Student: The target is DNA-directed RNA polymerase subunit H from a Micrarchaeota archaeon: MKKKTKIDVLEHHLVPKMRILGEKDKEKLLKKYGISEKDLPLMLADDPASKALGANPGDVVEIKREDPTGPNPYYRLVVAK

The starting binder is a nanobody: EVQLVESGGGLVQPGGSLRLSCTTSTSSILRYAMGWYRQAPGKQRELVASIVGLDNTNYADSMKGRFTISRDNARNTVFLEMNNLTTEDTAVYYCNAKPQDTYAEGIEYWGQGTQVTVSS

A model of the two together, with the target as the first chain:
């Protein structure tokens, strides 16, 4: 749920799907874009989404909308506080 | 504390093309949502194009198909390729950067702008 969009109240059908990438998928992502995980935007391990996923520092989270015509997935690196 | 410097503007004839560049002082451009905005005299600043995340692009409807945003991650630079220019595209074009980290709320940075003039 986006904390900055109070007036854009998120319906549960609009909530992005999040998952922790497996090591193989993470490796493929980083190689595809020629980047390291530290180049990714960050999210805190204490973030409610991180806690709900059971994500730990070093995990890469994939975020995508349910709508197949929507934007490509987003990726974030989970970090400690 | 991110500085943005636009270049590539100038005078061009209708139907012509220009490529704008925005060089950033960050070493981590992927951590920013990058955008191009423009402002013509007497008008509000408007979004032209943005690139968010690894490769998500968005365009204002009137620019779709004529303009292309791209990013060089190694050089921390974003570009706007503008084709089939008309006099209505005359404006100052600005680069914008917004941090994408979940805890960096509300911060954004602007360049000084580069003038694009489309005139015969």
């Amino acid at each position: 749920m986006k904390k900055k969009t109070k007036i854009d109240v998120l319906e549960h059908h609009l909530v992005p799907k999040m998952r922790i990438l497996g090591e193989k998928d993470k490796e493929k992502l980083l190689k595809k874009y020629g980047i390291s995980e530290k180049d990714l935007p960050l999210m805190l391990a204490d973030d409610p989404a991180s806690k709900a996923l059971g994500a730990n520092p070093g995990d890469v989270v994939e975020i995508k909308r349910e709508d197949p015509t929507g934007p490509n997935p987003y990726y974030r690196l989970v970090v400690a506080k | 504390e991110v500085q943005l410097v636009e270049s590539g503007g100038g005078l061009v004839q209708p139907g012509g093309s220009l490529r704008l560049s925005c060089t950033t002082s960050t070493s981590s451009i992927l951590r920013y949502a990058m955008g191009w905005y423009r402002q013509a005299p007497g008008k509000q600043r408007e979004l032209v194009a943005s690139i968010v995340g690894l490769d998500n692009t968005n365009y204002a409807d009137s620019m779709k198909g004529r303009f292309t945003i791209s990013r060089d991650n190694a050089r921390n630079t974003v570009f706007l390729e503008m084709n089939n220019l008309t006099t209505e595209d005359t404006a100052v074009y600005y680069c914008n950067a917004k941090p994408q980290d979940t805890y960096a709320e509300g911060i954004e940075y602007w360049g000084q702008g580069t003038q694009v003039t489309v005139s015969s």

Where do they meet?

Tutor: Numbering each chain sequentially, the binder's CDR1 lies against target Ile35, Asp39, Leu40 and Leu42. CDR2 covers a patch around target Tyr33, Asn72, Tyr74 and Tyr75, while CDR3 meets Pro41 through Leu44 and Arg76. All structures and binding outcomes here are computed, and none is measured.

Student: How would you classify binding with asparagine in place of Gly53 and valine in place of Leu54?

Tutor: Increased, by prediction, so this candidate becomes the reference. In CDR2, glycine only grazes target Tyr74, whereas asparagine rests against it and hydrogen-bonds to the Tyr75 backbone. Valine keeps leucine's contacts with target Tyr33 and Tyr75 but loses Leu29. Binder Asp55 trades its hydrogen bond to Tyr33 for a backbone bond to Asn72, and framework Asn73 reaches target Ile35. Neither mutation can be credited alone.

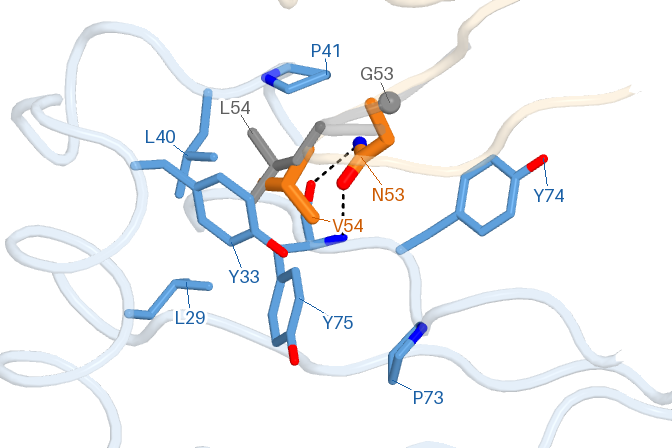
Asparagine in place of Gly53 and valine in place of Leu54, with old side chains gray, new ones orange, and target residues including Tyr33, Tyr74 and Tyr75 blue. Throughout, dashed lines are the polar contacts of just the one model drawn; the text goes by what most predictions agree on, which may be fewer bonds.

Student: What affinity change is expected with tyrosine in place of Arg31?

Tutor: A large decrease. In the reference, this CDR1 arginine hydrogen-bonds to the backbone of target Lys38 and Leu40 and lies along Pro41 and Leu42. The candidate has no reliable placement, perhaps because a rigid ring cannot follow arginine's path.

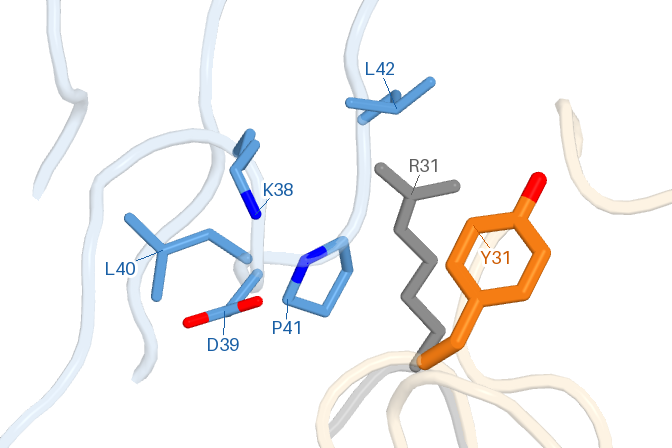
Tyrosine in place of Arg31, overlaid on the reference pose beside target Lys38 through Leu42.

Student: What would isoleucine in place of Arg31 do to binding, if anything?

Tutor: It is predicted to weaken it greatly. No convincing complex emerges. Isoleucine is shorter and has no side-chain donors, so hydrophobicity alone seems a poor substitute.

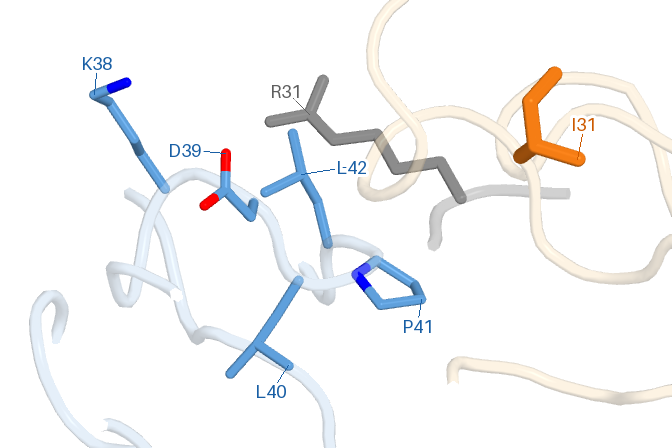
Isoleucine in place of Arg31, overlaid on the reference pose near target Lys38, Leu40 and Leu42.

Student: Would you expect tyrosine in place of Asn56 to help engagement?

Tutor: No, it should hinder it severely. This CDR2 asparagine touches target Asn72 and Tyr74 and hydrogen-bonds to the Asn72 backbone. With tyrosine the docking is uncertain, suggesting that a small amide fits better.

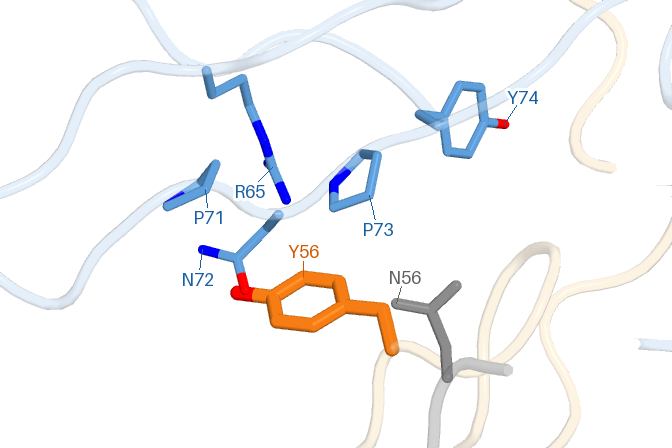
Tyrosine in place of Asn56, near target Asn72 and Tyr74.

Student: With leucine in place of Asn53, is binding tighter than the reference's?

Tutor: No, predicted binding is far weaker, with no dependable pose. Leucine is similar in size, but its side chain cannot hydrogen-bond to the backbone of target Tyr75, which may explain the loss.

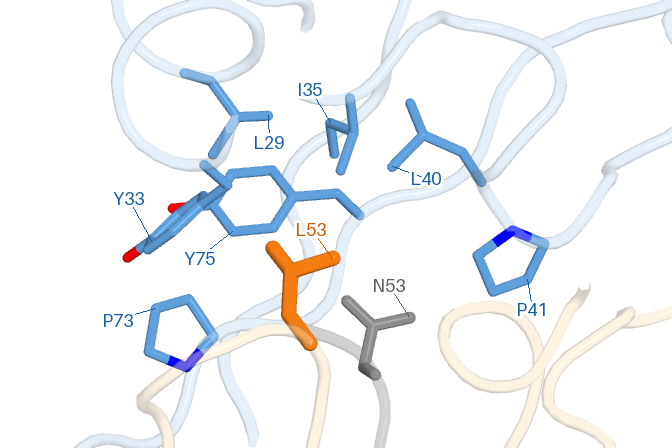
Leucine in place of Asn53, near target Pro73 and Tyr75.

Student: Is methionine in place of Asn53, with phenylalanine in place of Asn56, beneficial, detrimental or neutral?

Tutor: Strongly detrimental in the model. The pair removes both amides that bond to the target backbone, at Tyr75 and Asn72, and the binder's position becomes unclear. Each mutation's share is unknown.

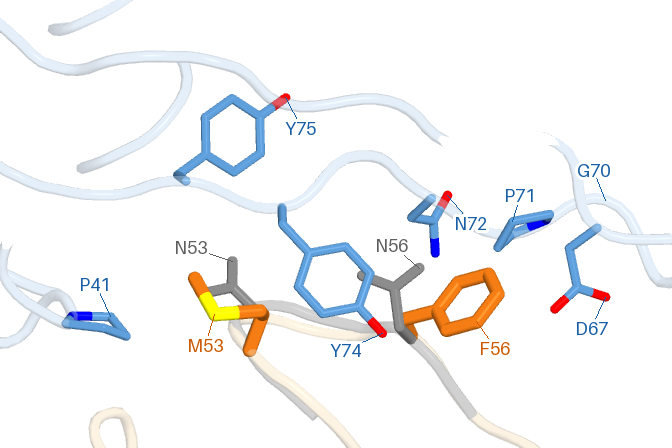
Methionine in place of Asn53 and phenylalanine in place of Asn56, overlaid on the reference pose near target Asn72, Tyr74 and Tyr75.

Student: Is binding increased, decreased or unchanged with methionine in place of Ser27?

Tutor: Decreased, as computed. This CDR1 serine just brushes target Asp39, and methionine finds no lasting contact. So small a difference does not readily explain the drop.

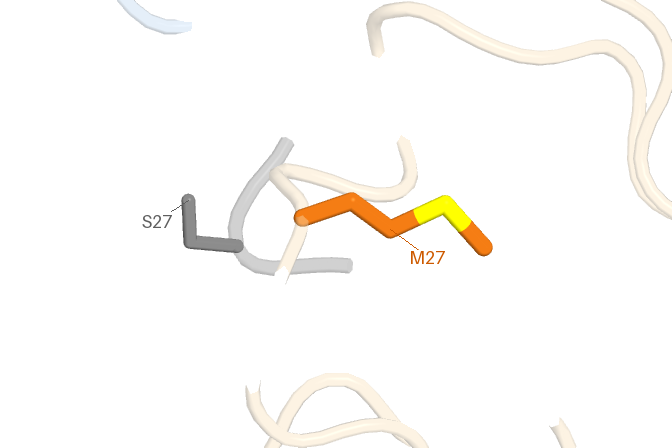
Methionine in place of Ser27, with no target residue close enough to show.

Student: What is the expected affinity change for threonine in place of Gln100?

Tutor: None to speak of, so glutamine stays. Either residue at this CDR3 position hydrogen-bonds to target Arg76 through its own backbone, which probably explains the tolerance.

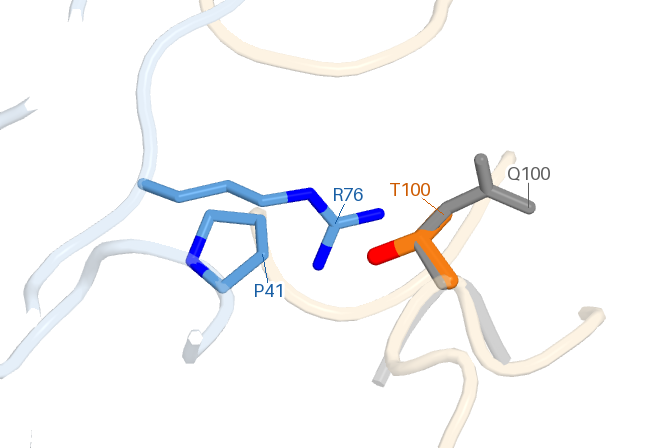
Threonine in place of Gln100, near target Pro41 and Arg76.

Student: What would you expect serine in place of Arg31 to do to binding?

Tutor: Probably weaken it sharply, and the model cannot place this candidate securely. Serine can hydrogen-bond, but likely lacks the reach to touch the backbone of target Lys38 and Leu40 while covering Pro41 and Leu42.

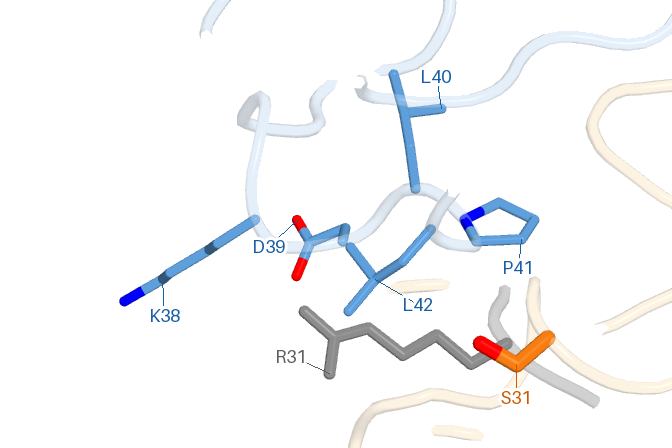
Serine in place of Arg31, beside target Lys38 through Leu42.

Student: Should tyrosine in place of Gln100 help the binder engage?

Tutor: No, it is predicted to hinder it greatly. Tyrosine keeps the backbone bond to target Arg76 and adds packing against Pro41 and Arg76. The contacts leave this loss unexplained: touching more of the target need not improve a design.

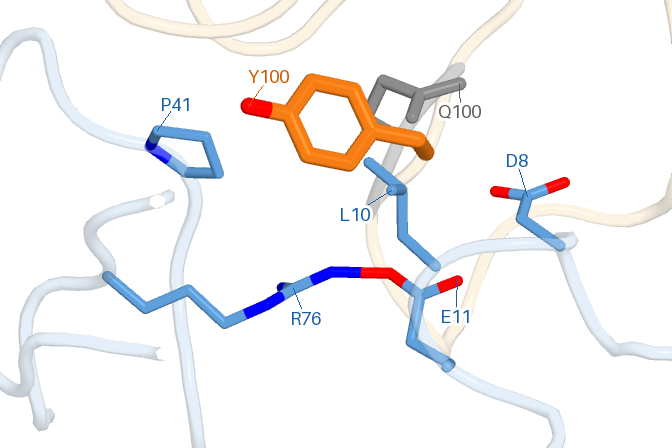
Tyrosine in place of Gln100, with the reference overlaid on the new pose near target Pro41 and Arg76.

Student: Does arginine in place of Gln100 give tighter binding than the reference?

Tutor: No, modelled binding is much weaker, and no trustworthy arrangement appears. Repulsion from target Arg76 could contribute, though size would better account for tyrosine also faring badly while threonine is tolerated.

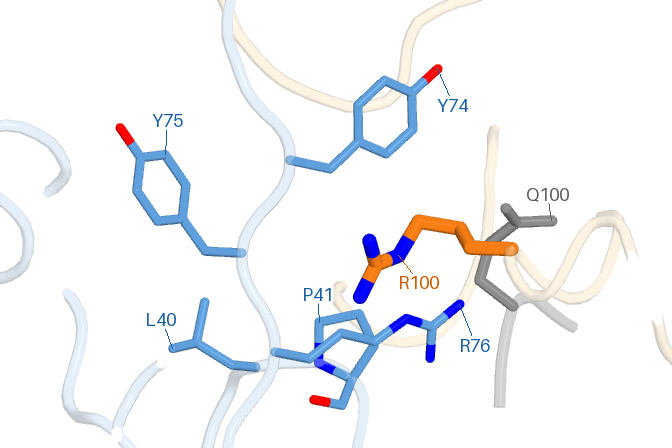
Arginine in place of Gln100, overlaid on the reference pose near target Pro41 and Arg76.

Student: Which label fits tyrosine in place of Leu30: beneficial, detrimental or neutral?

Tutor: Detrimental, by a wide predicted margin. This CDR1 leucine leans on target Ile35. With tyrosine the complex is poorly defined, possibly because the ring needs too much room.

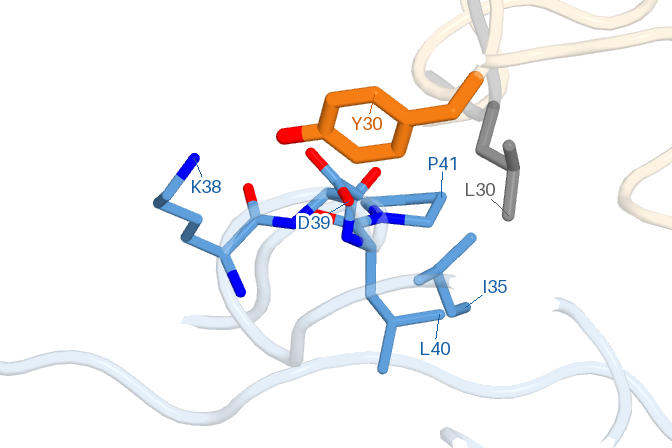
Tyrosine in place of Leu30, overlaid on the reference pose near target Ile35 and Asp39.

Student: How would you classify binding with valine in place of Leu30?

Tutor: Increased in the prediction, making this the new reference. Leucine's packing against target Ile35 gives way to light touches on Ile35, Asp39, Leu40 and Pro41, and binder Ser28 gains a hydrogen bond to Asp39. The smaller side chain may let CDR1 settle more favorably.

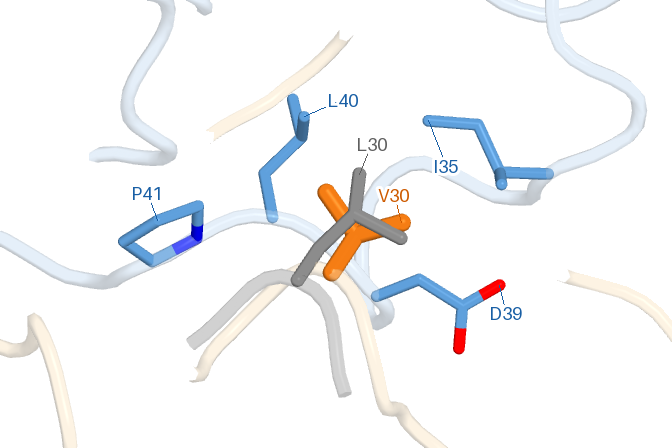
Valine in place of Leu30, near target Ile35, Asp39, Leu40 and Pro41.

Student: What affinity change do you expect from leucine in place of Pro99?

Tutor: A predicted increase, and the mutation joins the reference. Neither residue keeps contact with the target, so contacts give no explanation. Removing proline's backbone constraint might help the neighboring CDR3 residues sit better.

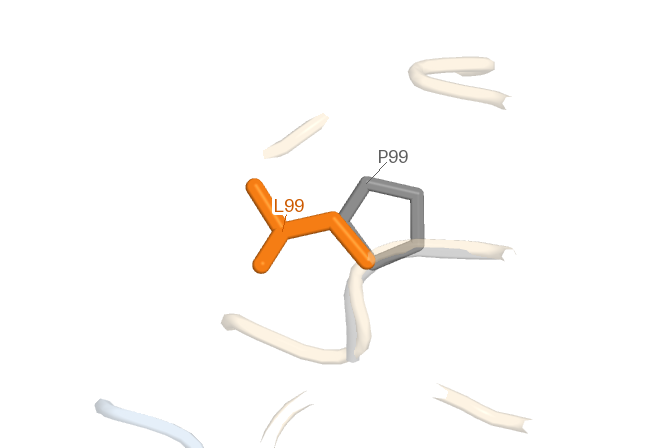
Leucine in place of Pro99, with no target residue near enough to draw.

Student: What might valine in place of Asp101 do to binding strength?

Tutor: It is expected to weaken it greatly. This CDR3 aspartate touches target Leu42 and hydrogen-bonds to its backbone. Valine's side chain cannot accept that bond, a plausible reason why no clear binding mode emerges.

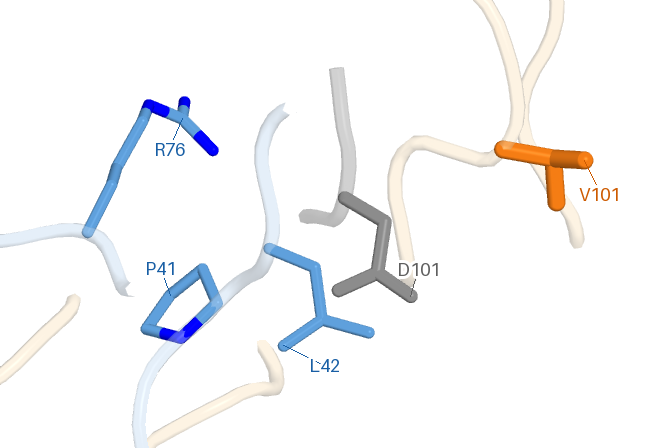
Valine in place of Asp101, overlaid on the reference pose near target Pro41, Leu42 and Arg76.

Student: Would you expect leucine in place of Asp55 to aid engagement?

Tutor: No, it should hinder it badly, leaving the pose in doubt. This CDR2 aspartate rests on target Tyr33 and bonds to Asn72 through its own backbone. Leucine could in principle do both, so aspartate's polarity or its influence on loop shape may matter.

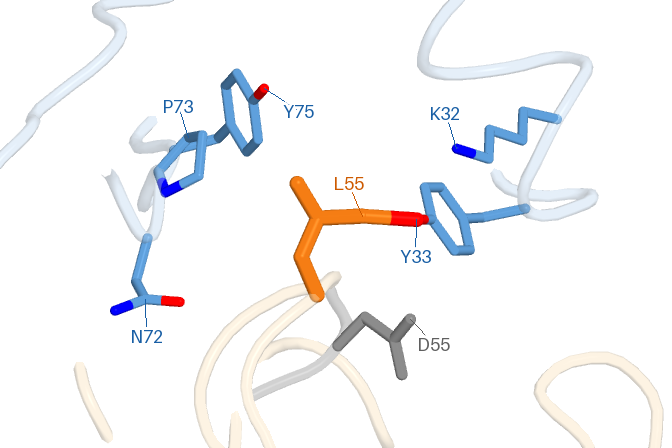
Leucine in place of Asp55, near target Lys32, Tyr33 and Asn72.

Student: With valine in place of Arg31, does the candidate bind more tightly than the reference?

Tutor: No, computed binding is far weaker. Arginine now shares a backbone-to-backbone hydrogen bond with target Asp39 and stretches along Asp39 through Leu42. Valine yields no credible pose and is probably too short to cover that stretch.

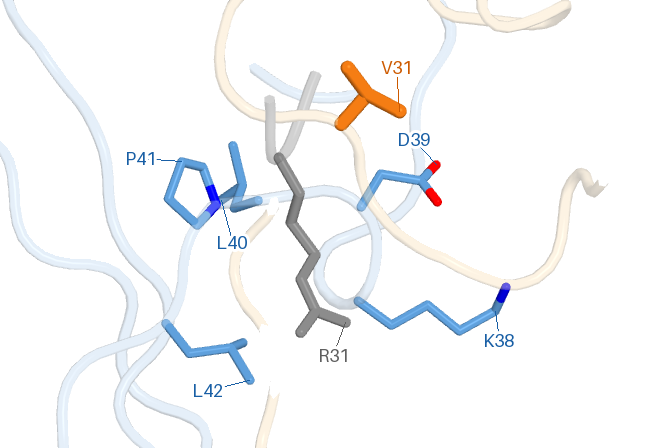
Valine in place of Arg31, overlaid on the reference pose beside target Lys38 through Leu42.

Student: Which design comes out best overall?

Tutor: The one carrying Val30, Asn53, Val54 and Leu99. It is predicted to bind far better than the start, with a confidently modelled interface.

Its sequence is: EVQLVESGGGLVQPGGSLRLSCTTSTSSIVRYAMGWYRQAPGKQRELVASIVNVDNTNYADSMKGRFTISRDNARNTVFLEMNNLTTEDTAVYYCNAKLQDTYAEGIEYWGQGTQVTVSS

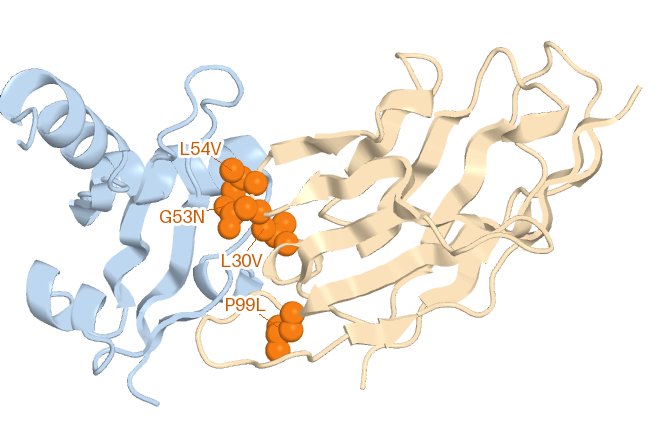
The final complex, with the target pale blue, the binder pale orange and the side chains that differ from the start as orange spheres.

Student: What does this target want from a binder?

Tutor: The predictions favor hydrogen bonds to its exposed backbone, combined with packing against its tyrosines and the Pro41 to Leu44 stretch. In CDR1, they favor long, flexible Arg31 and compact Val30, with Ser28 bonding to target Asp39. In CDR2, they favor small polar Asn53, Asp55 and Asn56, with Val54 against target Tyr33 and Tyr75.

In CDR3, they favor leucine over proline at 99, glutamine or threonine at 100, and Asp101 bonding to the backbone of target Leu42. Binder Thr102 and Tyr103 extend that contact, though neither is varied.

The predictions argue against replacing Arg31, putting large side chains at 30 or 100, introducing methionine at 27, or trading the polar residues at 53, 55, 56 and 101 for hydrophobic or aromatic ones.